# Side-chain chemistry at a nanobody interface with a tail fiber assembly protein

This site on a bacterial tail fiber assembly protein posed a mixed chemical problem. A helix and neighbouring strands presented aliphatic side chains beside an acidic loop, so a nanobody had to cover nonpolar surface while accommodating polar groups that are costly to remove from water. All structures and binding effects described here were computed, not measured in a laboratory.

Target sequence: MKAYQFNEDTGLYEGEIFADSATLASVGGVTTVAPPEYGAGQVPVFDTTAQQWELLPVAIARQLLLGRRQ

Starting nanobody: QVQLQESGGGLVQPGGSLRLSCAASGFIVGDNPMSWVRQAPGEGREWVSSIFDGGDSTYYADSVKGRFTIARDNVKNTLYLLMDSLKSDDTAVYYCARITLSSGGRFEFYWGQGTQVTVSS

Numbering is sequential along each chain and follows no antibody scheme. Target residues are always identified as such; all others belong to the nanobody. Each mutant was made from, and compared with, the best design up to that point, called the working design.

## 1. F52N, L101K, G104K, F109V

Predicted affinity for the F52N, L101K, G104K, F109V mutant went down, and the starting design stayed. F52 had lain against target I60 and Q63, L101 against target L65, and F109 across target V45, D47, E54 and L56. The mutant could not be placed reliably. Loss of nonpolar coverage was a plausible cause, but no single edit could be blamed.

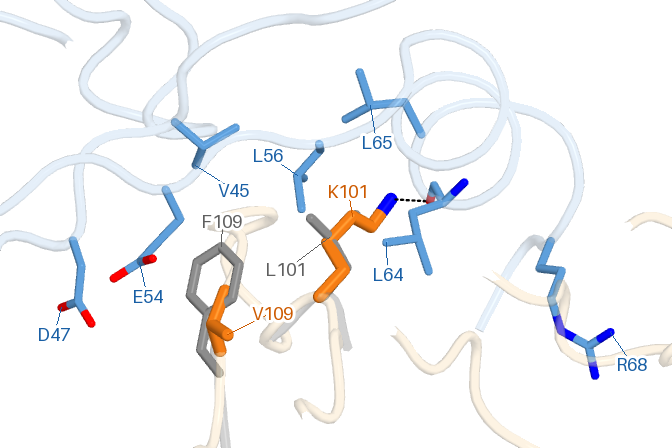
L101K and F109V near target V45, L56 and L65, with old side chains gray, new ones orange and target residues blue. The close-ups each come from a single predicted structure, whose polar contacts are dashed; a bond that most other predictions lack is treated as absent in the text.

## 2. L101V, G105Y, F109V

Together, L101V, G105Y and F109V were a loss for predicted binding and were dropped. No dependable complex emerged. The valines kept positions 101 and 109 hydrophobic but may have lacked the reach to cover the target's helix and strands. Tyrosine also added bulk where G105 had only grazed target D9 and T10.

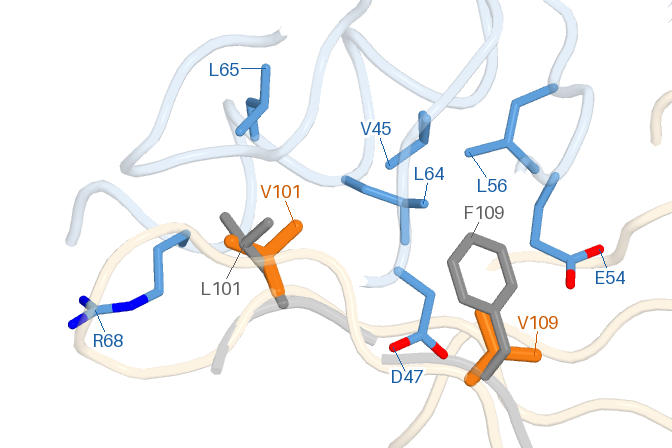
L101V and F109V with target V45, E54, L56 and L65.

## 3. G104D

Against the working design, modelled affinity for G104D was similar, and the edit was not kept. Like glycine, aspartate only brushed target D9, suggesting that this position was too peripheral for the like charges to matter much. A hydrogen bond from R106 to target T48 disappeared without evident cost.

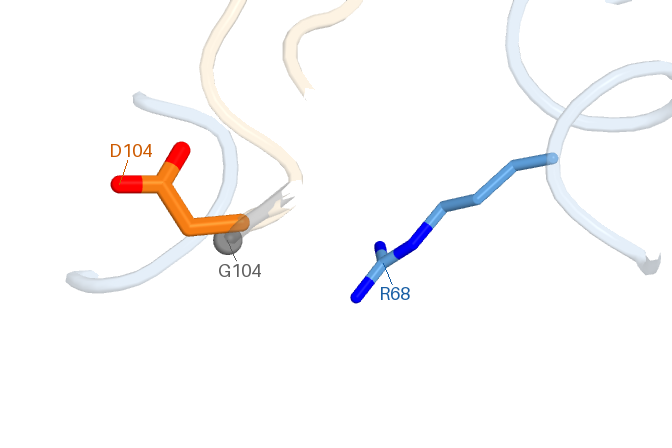
G104D shown with target R68.

## 4. F52W

Predicted affinity for F52W went up, making it the working design. Tryptophan preserved the packing of this CDR2 position on target I60 and Q63, reached target L64, and hydrogen-bonded to target Q63. The indole's larger surface and NH donor probably suited this partly polar helix face. Elsewhere, W47 gained target Q42 and L55, S50 gained target P57, and F109 lost target D47.

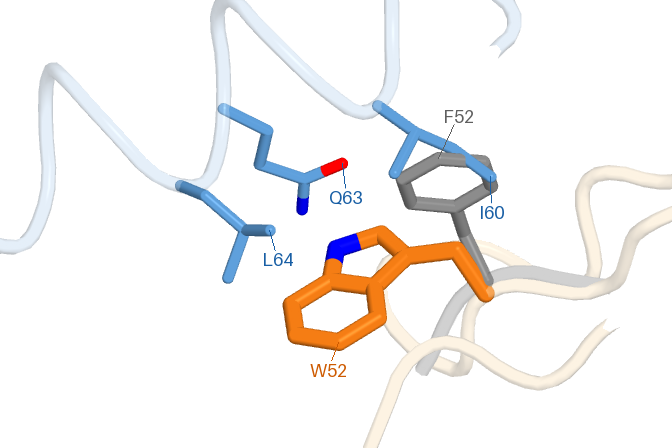
F52W with target I60, Q63 and L64, the old binder overlaid on the new pose.

## 5. G54Y, Y59M, F107I

The combination of G54Y, Y59M and F107I was a gain for predicted binding, and all were carried forward. I107 kept the backbone hydrogen bond to target T10 and packed on target L12, V45, L56 and A61, giving up phenylalanine's packing on target T10, L64 and L65. M59 held target P57 but lost target A59 and I60, while Y54 made no persistent contact. W52 shifted its packing from target Q63 and L64 to target P57 and A59. These contacts did not readily explain the gain.

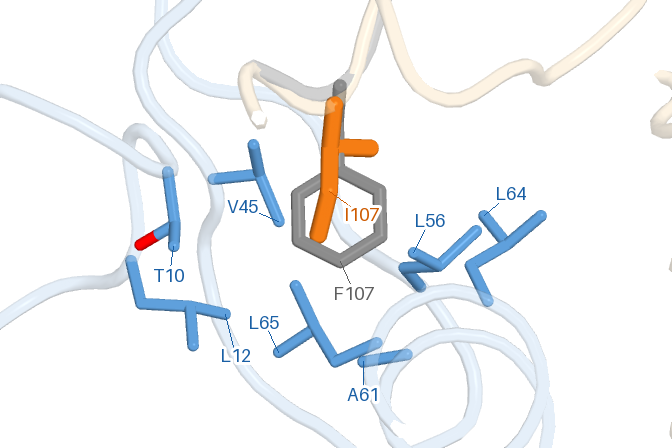
F107I among target T10, L12, V45, L56 and A61.

## 6. D53E, G105V, I107L, F109Y

With D53E, G105V, I107L and F109Y, modelled affinity was far lower than for the working design, which was retained. The mutant's binding geometry was uncertain. D53 and G105 had been marginal contacts, whereas I107 and F109 had both covered target V45 and L56. Altered branching or an added hydroxyl may have disturbed that shared packing.

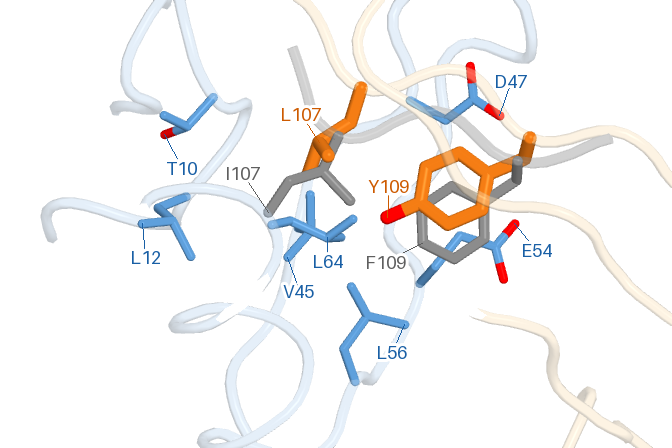
I107L and F109Y with target L12, V45, E54 and L56.

## 7. I28T, G30R, W52I, S57D

Predicted affinity fell for the I28T, G30R, W52I, S57D mutant, which was set aside. Positions 28, 30 and 57 had no lasting target contact before or after. I52 only skimmed target Q63, where tryptophan had covered target P57, A59 and I60, and L101 lost target L64. These losses may have outweighed a new hydrogen bond from D53 to target Q63 and new packing of M59 on target I60.

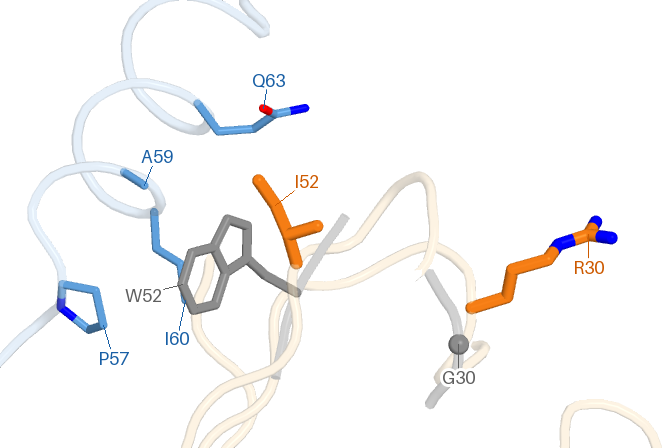
W52I and G30R with target P57, A59, I60 and Q63.

## 8. W52I, D53A, M59Y, R106Y

Taken together, W52I, D53A, M59Y and R106Y were a gain for computed binding and entered the working design. R106 had hydrogen-bonded to the backbone of target E8 and D9. Y106 kept the backbone bond to target D9, lay along the target loop from E8 to G11, and hydrogen-bonded to the backbone of target F46. A flat ring with a polar tip plausibly fitted this loop well, despite the loss of positive charge.

In CDR2, I52 packed on target Q63, the A53 backbone hydrogen-bonded to that residue, and Y59 recovered target A59 and I60. I99 and I107 both gained target L64. No edit was isolated, and W52I had now accompanied both a predicted loss and a predicted gain.

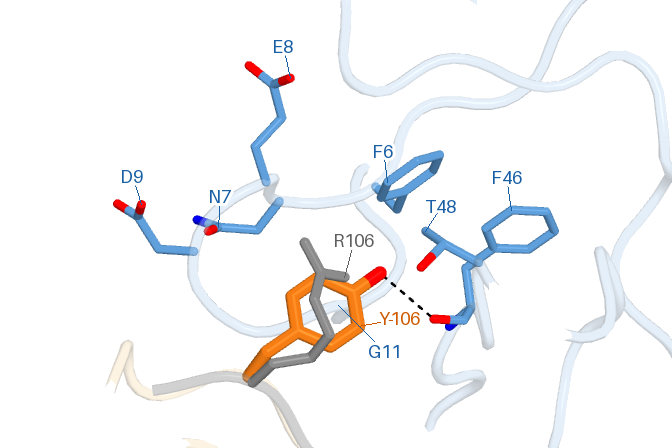
R106Y with target E8, D9, G11, F46 and T48.

## 9. S50F, I52T, A53L

Relative to the working design, modelled affinity with S50F, I52T and A53L was far lower, and none was kept. F50 touched target L56 and I60 in addition to serine's partner, target P57. However, W47 lost target P57, Y59 lost target I60, and I107 lost target L64, suggesting that the ring displaced established packing. T52 made only glancing contacts, while L53 preserved the backbone hydrogen bond to target Q63.

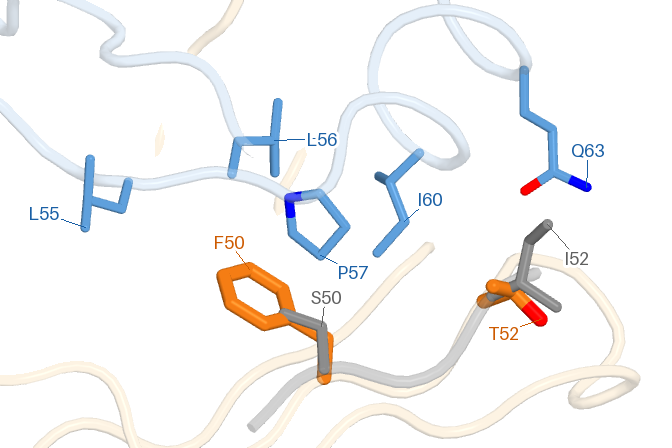
S50F and I52T with target L56, P57, I60 and Q63.

## 10. S50Y

Predicted affinity for S50Y dropped sharply, so serine stayed. Tyrosine packed on target L56, P57 and I60 and hydrogen-bonded to the backbone of target L55. Although I107 gained target L56, W47 again lost target P57, Y59 lost target A59, and I99 lost target L64. This single edit supported the inference that an aromatic ring at position 50 made its own contacts at the expense of the surrounding fit.

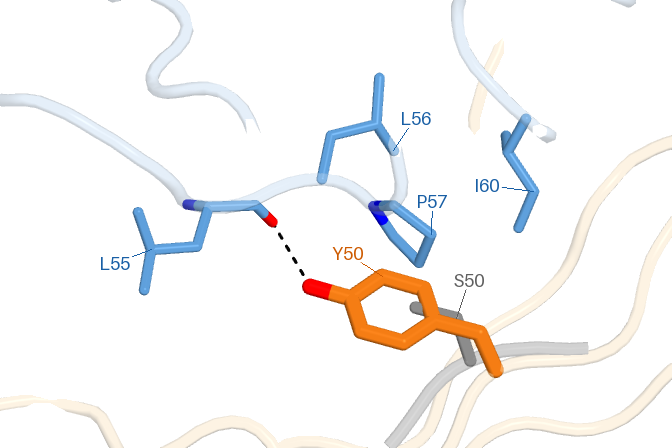
S50Y with target L55, L56, P57 and I60.

## 11. I51W, I52M, I107L

The set I51W, I52M and I107L was a large loss for predicted binding and was discarded. No trustworthy arrangement of the complex was obtained. I51 had scarcely reached target I60, so tryptophan there may have strained the nanobody itself. Leucine may also have fitted poorly where I107 had met target L12, V45, A61 and L64.

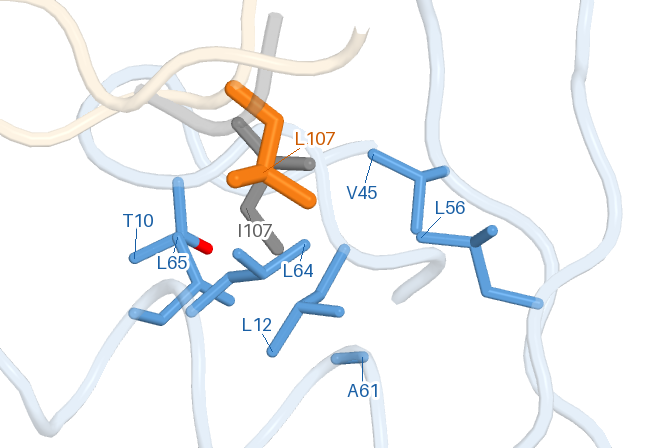
I107L among target L12, V45, A61 and L64.

## 12. G105Q

Modelled affinity for G105Q was similar to that of the working design, which stayed in place. Glutamine, like glycine, made only fleeting contact with target D9, T10 and L65, consistent with a position that had room for a flexible polar side chain. I107 picked up target L56 and L65 without apparent benefit.

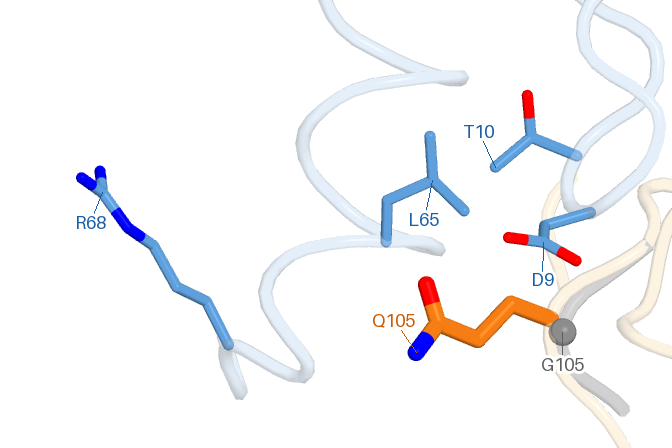
G105Q with target D9, T10, L65 and R68.

## 13. G104P, Y106D, F109S

Predicted affinity for the G104P, Y106D, F109S mutant fell steeply, and the edits were rejected. Without a reliable bound structure, the causes could only be inferred. Aspartate replaced a ring with negative charge where Y106 had covered target E8 and D9, serine removed the surface that had met target V45 and L56, and proline restricted the CDR3 backbone.

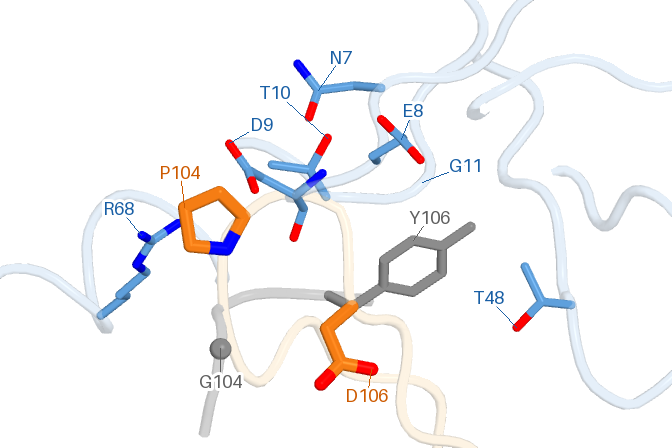
Y106D and G104P with target E8, D9, T10 and R68, the mutant overlaid on the earlier design's pose.

## 14. G105E, I107L, F109I

Combined, G105E, I107L and F109I were a large loss for computed binding and were not adopted. The new contacts could not be assigned with confidence. Glutamate may have been repelled by target D9, and the other edits reshaped side chains that had shared target V45. I107L had repeatedly accompanied large predicted losses, but always alongside other edits.

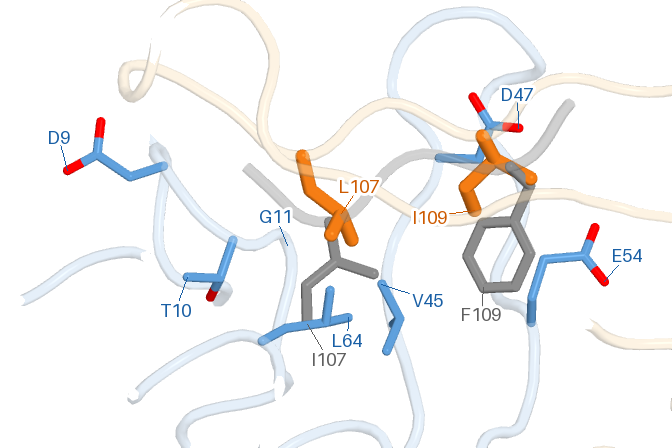
I107L and F109I with target T10, V45, E54 and L64.

## 15. A53Y, Y59F, T100M, L101E

With A53Y, Y59F, T100M and L101E, modelled affinity was far lower, leaving the working design unchanged. F59 kept tyrosine's partners, M100 remained marginal, and Y53 added packing on target Q63 while keeping its backbone hydrogen bond. The clearest loss was at position 101: leucine had packed on target L64, L65 and R68, whereas glutamate only brushed target L64. I99 also lost target L64. Charge beside these leucines was a likely, though unisolated, cause, and extra packing by I52 and I107 did not compensate.

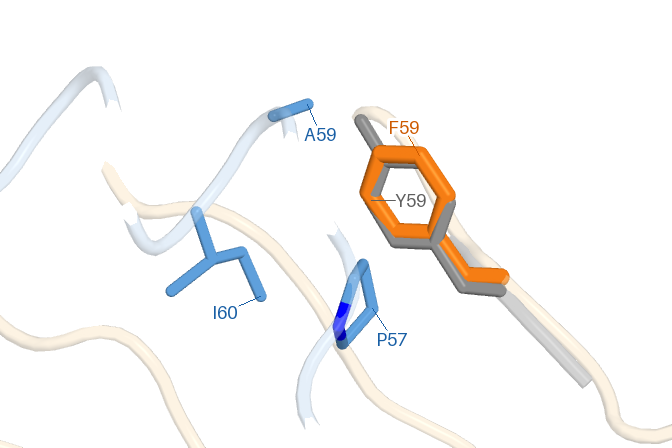
Y59F with target P57, A59 and I60.

## 16. L101V, G104D, Y106A, F109Y

Predicted affinity for the L101V, G104D, Y106A, F109Y mutant went down greatly, and the working design was kept. V101 hardly reached target L64 and L65, A106 retained only the backbone bond to target D9, and Y109 held target E54 but lost target V45 and L56. I107 exchanged target A61 and L64 for target L56. Because G104D alone had been neutral in the starting design, the widespread loss of packing was the likelier explanation.

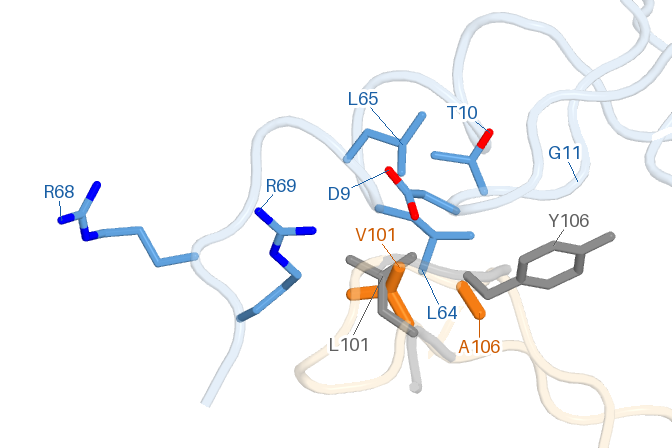
Y106A and L101V with target D9, T10, L64, L65 and R68.

## The resulting design and the target's preferences

Mutant 8 was the best overall, with far better predicted binding than the start and a confidently modelled interface. It differed from the start by F52I, D53A, G54Y, R106Y and F107I.

Final nanobody: QVQLQESGGGLVQPGGSLRLSCAASGFIVGDNPMSWVRQAPGEGREWVSSIIAYGDSTYYADSVKGRFTIARDNVKNTLYLLMDSLKSDDTAVYYCARITLSSGGYIEFYWGQGTQVTVSS

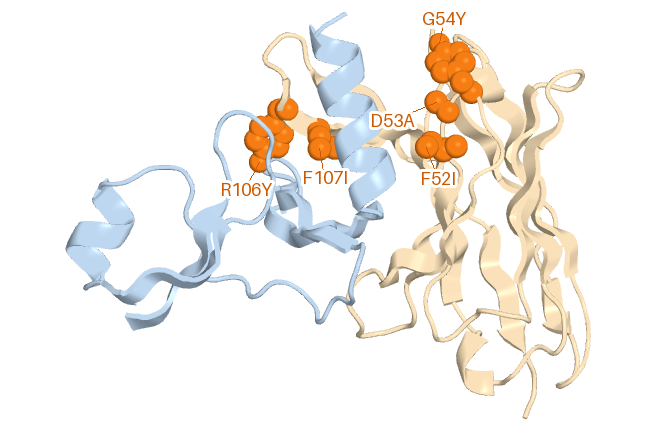
The whole final complex, with the target pale blue, the binder pale orange and side chains that differ from the start as orange spheres.

The predictions favored a CDR3 that combined nonpolar packing with backbone hydrogen bonds to target D9 and T10. That meant tyrosine at 106 along the acidic loop, isoleucine at 107 among target L12, V45, A61 and L64, leucine at 101 against the helix, and phenylalanine at 109 over target V45 and L56. These preferences all came from combined edits, so their individual weights remained uncertain.

In CDR2, the predictions favored a small serine at 50, a hydrophobic residue at 52 against the helix and, in the best design, tyrosine at 59 over target P57, A59 and I60. The framework supplied W47 on target Q42, L55 and P57 and a salt bridge from R45 to target E54, although neither was varied. G104D and G105Q were tolerated without predicted benefit.

The models argued most directly against an aromatic ring at 50. They also disfavored combinations that shortened or charged L101, removed the ring at 106, put leucine at 107 or replaced F109, even with chemically similar residues.